The starting design was a 64-residue minibinder with two helices, both lying against the sulfur carrier subunit of human molybdopterin synthase.

Target: MVPLCQVEVLYFAKSAEITGVRSETISVPQEIKALQLWKEIETRHPGLADVRNQIIFAVRQEYVELGDQLLVLQPGDEIAVIPPISGG

Starting binder: PSELEEEIAQTRLALRISRRILERLEEKVRNGVPIKRGVKEVMGHIEMIIREAEEILRELERQQ

Structure prediction before any mutation:
Amino acid sequence: MVPLCQVEVLYFAKSAEITGVRSETISVPQEIKALQLWKEIETRHPGLADVRNQIIFAVRQEYVELGDQLLVLQPGDEIAVIPPISGG
Amino acid sequence: PSELEEEIAQTRLALRISRRILERLEEKVRNGVPIKRGVKEVMGHIEMIIREAEEILRELERQQ
Repeated sequence: MVPLCQVEVLYFAKSAEITGVRSETISVPQEIKALQLWKEIETRHPGLADVRNQIIFAVRQEYVELGDQLLVLQPGDEIAVIPPISGG
Repeated sequence: PSELEEEIAQTRLALRISRRILERLEEKVRNGVPIKRGVKEVMGHIEMIIREAEEILRELERQQ
């Protein structure tokens, strides 16, 4: 039984269009691999698969590679999903 | 706030966060932290995001 932790996810540009929100609070395991954290987000918003290879993924304003790196989250941590920002 | 005001605010937020991420990566490089080859490509990608956001912000603010 892995403790859950509430964190805030910020969506920008195309990712906000895909999800329909600029931010949301989600509950995820407090200790979680970076790729699994992304998959938790992608499960909630399947359209994000379209931009997975184009985004900058960050936790507490630090770049996170989507891989096997273990993250230790704190309540209220910010996760940023930043795709290319195209002119409109 | 208006749609324009919200777009400006969201662009400013993305810009602030992207600059912070880049600063932290640059600090690691300055402090001699070994970096993977892929991290250098990520820094370039972030720089492009920053430039795109700056251009968009200038255009949006002109519309005010």

On the binder's first helix, Leu13, Ala14 and Ile17 gathered around target Phe12, while Ile21 and Leu25 met target Tyr63. The second helix covered target Ile56, Ile82 and Ile85. Salt bridges linked binder Glu6 to target Arg22 and binder Lys36 to target Glu65. Every structure here, like every gain, loss or lack of change, was computed rather than measured.

## Variant 1: Q10D and L13Y

With Q10D and L13Y, predicted binding was greatly reduced. On the first helix, Asp10 added a salt bridge to target Arg22, and the larger Tyr13 reached target Leu10 as well as Phe12. However, binder Glu6 no longer packed against target Arg22, and binder Ile17 left target Phe12. The new contacts may have come at the expense of better ones, and the starting design remained the baseline.

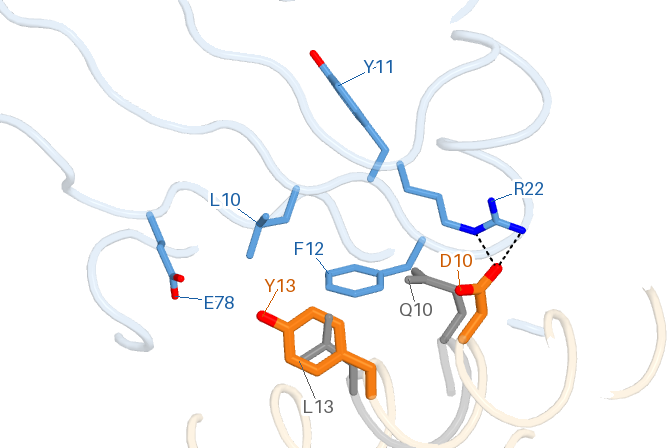
Q10D and L13Y near target Leu10, Phe12 and Arg22, with old side chains in gray, new ones in orange and target residues in blue. The close-ups each come from a single predicted structure, whose polar contacts are dashed; the text goes by what most predictions agree on, which may be fewer bonds.

## Variant 2: E6L and A14M

The pair E6L and A14M was slightly superior by the score. Leu6 gave up the salt bridge to target Arg22 but still rested against that residue. Where Ala14 had touched only target Phe12, the longer methionine also reached target Ile82, plausibly burying more nonpolar surface. Both mutations entered the baseline.

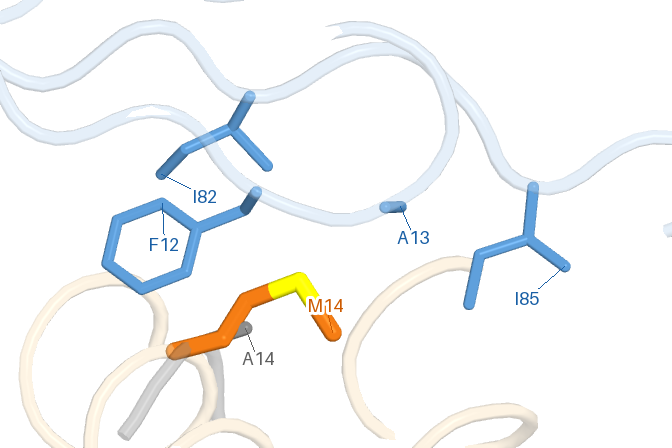
A14M beside target Phe12, Ile82 and Ile85.

## Variant 3: G38S and E52Q

G38S with E52Q left predicted binding essentially unchanged. In the binder's loop, Ser38 formed a hydrogen bond to target Glu65, where glycine had made no lasting contact. On the second helix, Gln52 lay against target Ile85 as glutamate had. A hydrogen bond that competes with water often yields little, which may apply here. Neither mutation was kept.

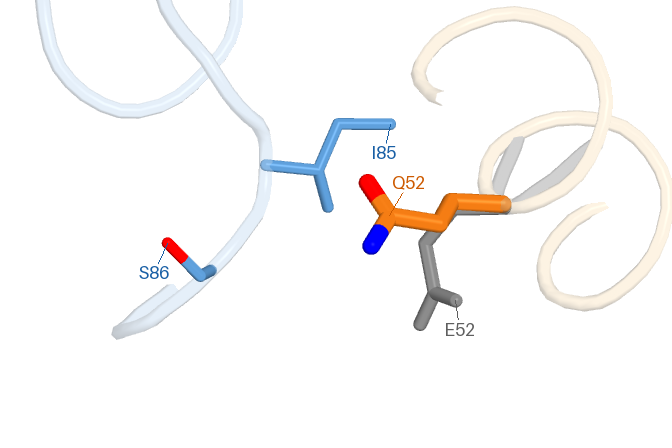
E52Q next to target Ile85 and Ser86.

## Variant 4: R20K, M48R and E52Q

Together, R20K, M48R and E52Q were predicted to be tolerated, without benefit. Lys20 preserved the arginine's contact with target Gln61, and neither methionine nor arginine at position 48 engaged the target consistently. Gln52 added packing and a hydrogen bond to the backbone of target Ser86, but the baseline stayed as it was.

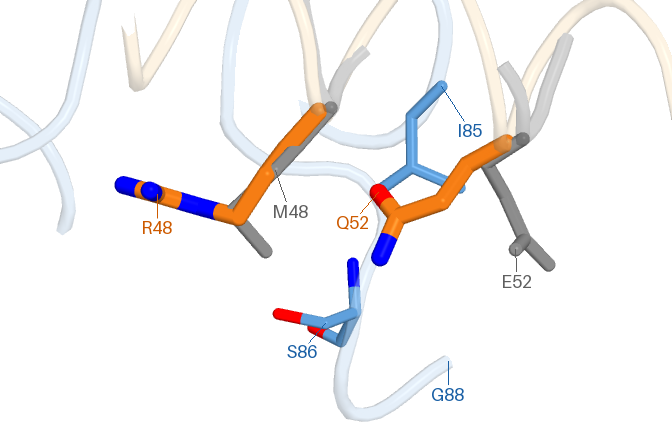
E52Q and M48R with target Ile85, Ser86 and Gly88.

## Variant 5: I17M and V42L

The variant carrying I17M and V42L was inferior by the score and was set aside. Ile17 had touched target Phe12 and Gln61, whereas methionine retained only Gln61. Leu42, like valine, met target Tyr63. Binder Arg24 also lost its hydrogen bond to the backbone of target Arg60. A branched isoleucine may fit beside the phenylalanine ring better than a flexible methionine, although neither mutation was tested alone.

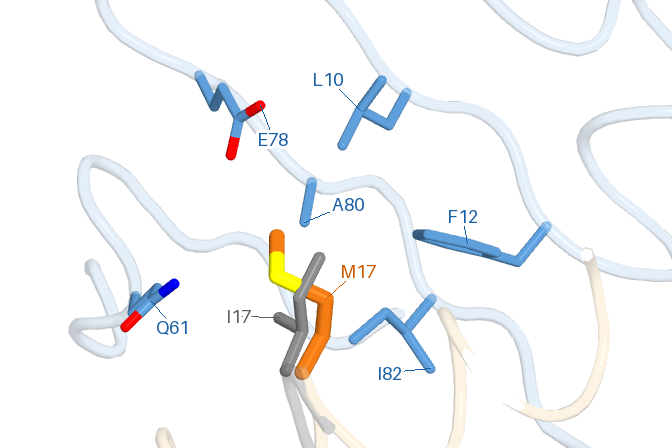
I17M among target Phe12, Gln61, Ala80 and Ile82.

## Variant 6: L6I

On its own, L6I slightly improved predicted binding and joined the baseline. Both isomers leaned on target Arg22 from near the beginning of the first helix. The aliphatic stretch of an arginine can accommodate either, and the contacts did not explain the preference.

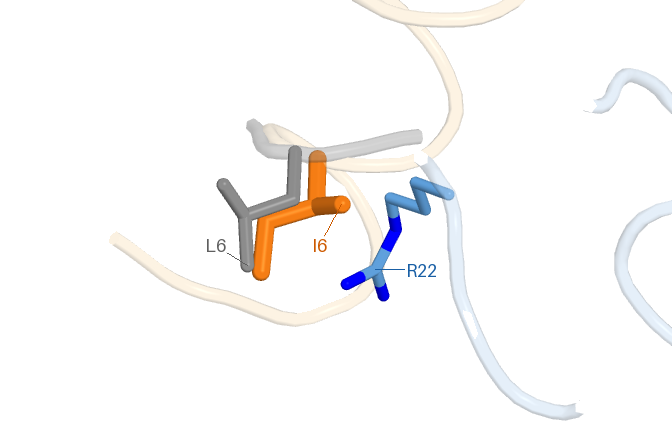
L6I alongside target Arg22.

## Variant 7: G44P and H45Q

Predicted binding was about the same after G44P and H45Q. Position 44 made no persistent target contact in either form, and Gln45 only grazed target Ile56, as histidine had. Proline usually strains a helix because it lacks a backbone amide hydrogen, yet no net penalty appeared. The pair was not carried forward.

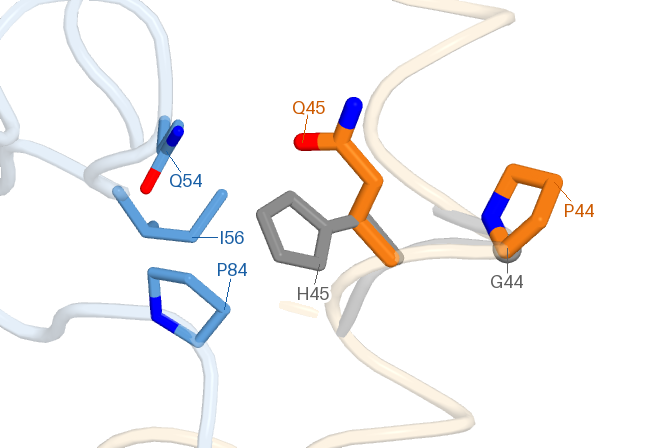
H45Q and G44P with target Gln54, Ile56 and Pro84.

## Variant 8: M14A and E52Q

Combining M14A with E52Q was predicted to be damaging, so the baseline held. Met14 had spanned target Phe12, Ile82 and Ile85, while alanine reached only Phe12. Gln52 gained a hydrogen bond to the backbone of target Ile85, but binder Arg24 stopped packing against target Gln61 and Glu62. Since E52Q had appeared in neutral variants, lost nonpolar contact at position 14 seemed the likelier cause in this setting.

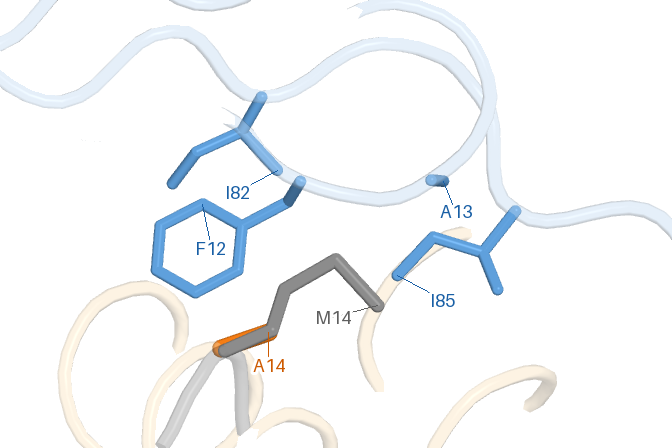
M14A facing target Phe12, Ala13, Ile82 and Ile85.

## Variant 9: S18L, I21V and E52Q

A slight advantage was predicted for S18L, I21V and E52Q, and all three were retained. Ser18 had hardly reached target Ile82, whereas leucine settled against it, giving that hydrophobic residue a matching partner. The smaller Val21 exchanged target Ala58 for Glu62 while keeping Gln61 and Tyr63, and Gln52 stayed on target Ile85. Binder Ile49 lost target Ile82, so the modest result may reflect packing that was partly just redistributed.

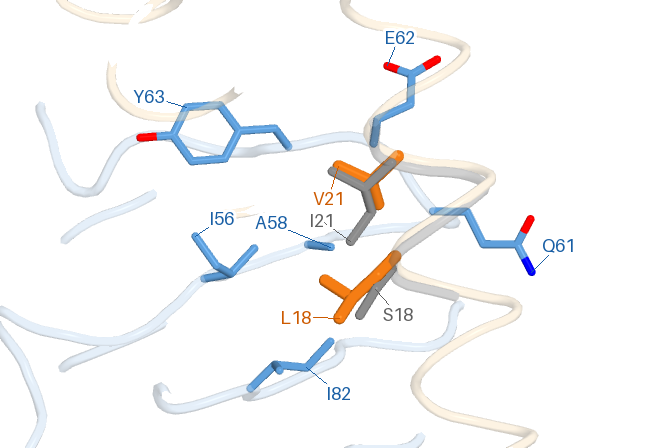
I21V and S18L near target Ala58, Gln61, Glu62, Tyr63 and Ile82.

## Variant 10: M14A and I56K

M14A paired with I56K improved predicted binding and became the baseline. Alanine again kept target Phe12 while surrendering Ile82 and Ile85. Toward the end of the binder's second helix, Lys56 maintained the contact with target Ile85 and extended to Gly87, as its long, flexible chain allows. Elsewhere, binder Ile17 gained target Ile82, binder Leu18 gained target Ile56, and binder His45 hydrogen-bonded to the backbone of target Gln54.

The contrast with variant 8 suggests that context mattered. With Leu18 present, neighboring residues may have covered for the missing methionine, or Lys56 may have outweighed its loss.

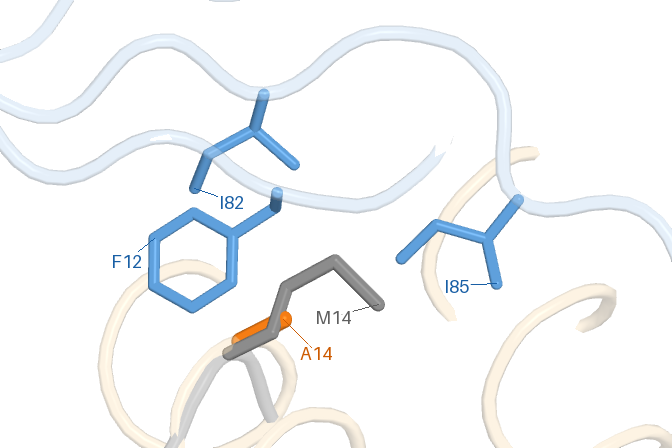
M14A with target Phe12, Ile82 and Ile85.

## Variant 11: Q52L

The single mutation Q52L scored level with the baseline and was not adopted. Glutamine had packed against target Ile85 and hydrogen-bonded to its backbone. Leucine, whose side chain cannot form that bond, merely brushed target Pro84 and Ile85. Either the bond contributed little, or changes such as a new salt bridge from binder Arg24 to target Glu62 compensated.

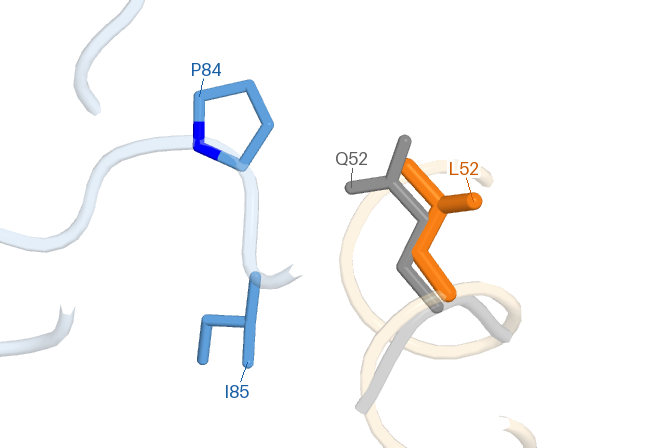
Q52L beside target Pro84 and Ile85.

## Variant 12: A14L and I46W

A14L and I46W were predicted to be severely damaging as a pair and were discarded. Leu14 reached beyond target Phe12 to Ile82 and Ile85, and Trp46 touched target Tyr63 in addition to Ile56. Meanwhile, binder Ile6, Ile17 and Leu18 lost target Arg22, Ile82 and Ile56, respectively. The added bulk may have pried the first helix out of place. Tryptophan is a reasonable suspect because position 14 had once accepted methionine, but leucine could also have crowded this newer baseline.

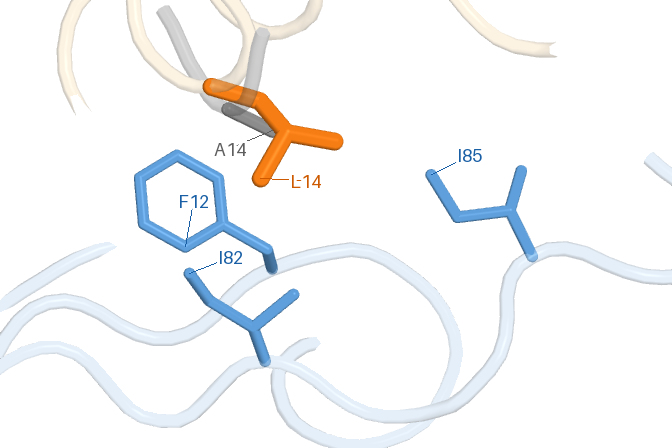
A14L near target Phe12, Ile82 and Ile85.

## Variant 13: R20Q and V21N

Introducing R20Q and V21N made no appreciable difference to predicted binding. Gln20 kept little of the arginine's contact with target Gln61. Asn21 still lay against target Glu62 and Tyr63, and its amide formed hydrogen bonds to the backbone of target Gln61 and Tyr63. These bonds may have offset the cost of burying a polar group and the loss of binder Ile17's contacts with target Phe12 and Ala80. The baseline was retained.

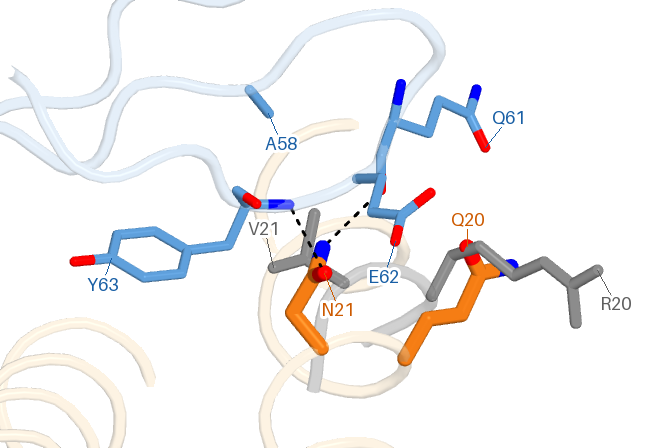
V21N and R20Q with target Gln61, Glu62 and Tyr63.

## Variant 14: K36S and V42A

K36S and V42A were predicted to be tolerated, but offered no gain and were not kept. Shortening the loop lysine to serine removed the salt bridge to target Glu65, while Ala42 still reached target Tyr63. Binder Val39 joined in against that ring, and binder Arg24 formed a salt bridge with target Glu62, perhaps balancing the loss.

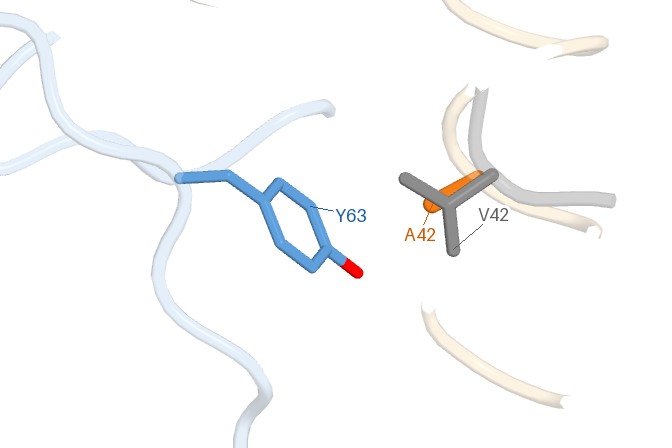
V42A next to target Tyr63.

## What the target favors

The best design overall was variant 10, which was far superior to the start by the score and differed from it by E6I, S18L, I21V, E52Q and I56K.

Final binder: PSELEIEIAQTRLALRILRRVLERLEEKVRNGVPIKRGVKEVMGHIEMIIRQAEEKLRELERQQ

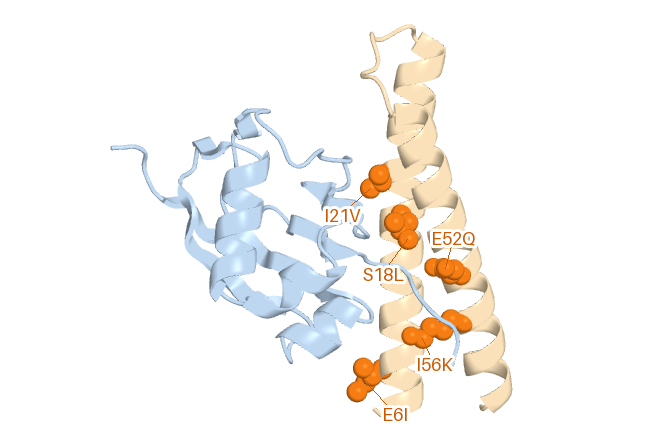
The final complex, with the target in pale blue, the binder in pale orange and side chains that differ from the start as orange spheres.

The predictions favored a nonpolar face of moderately sized side chains. Binder Leu13, Ala14 and Ile17 covered target Phe12, binder Ile17 and Leu18 met target Ile82, and binder Leu18 and Ile46 met target Ile56. Binder Val21, Leu25 and Val42 surrounded target Tyr63, while binder Ile49, Gln52, Ala53 and Lys56 followed the target loop around Ile85. Against target Arg22, isoleucine was slightly preferred to leucine at position 6, the only gain traceable to a single mutation.

Polar contacts appeared more negotiable. Binder Arg24 hydrogen-bonded to the backbone of target Arg60 and Gln61, though it was never mutated. Variants lacking the binder's Lys36 salt bridge or Gln52 hydrogen bond scored about the same, as did those with asparagine at position 21 or alanine at 42.

The combinations disfavored by the predictions were Q10D with L13Y, I17M with V42L, A14L with I46W, and M14A with E52Q before Leu18 and Lys56 were present. Each cost the first helix some packing against target Phe12 or Ile82, which suggests choosing the size of each side chain there together with its neighbors.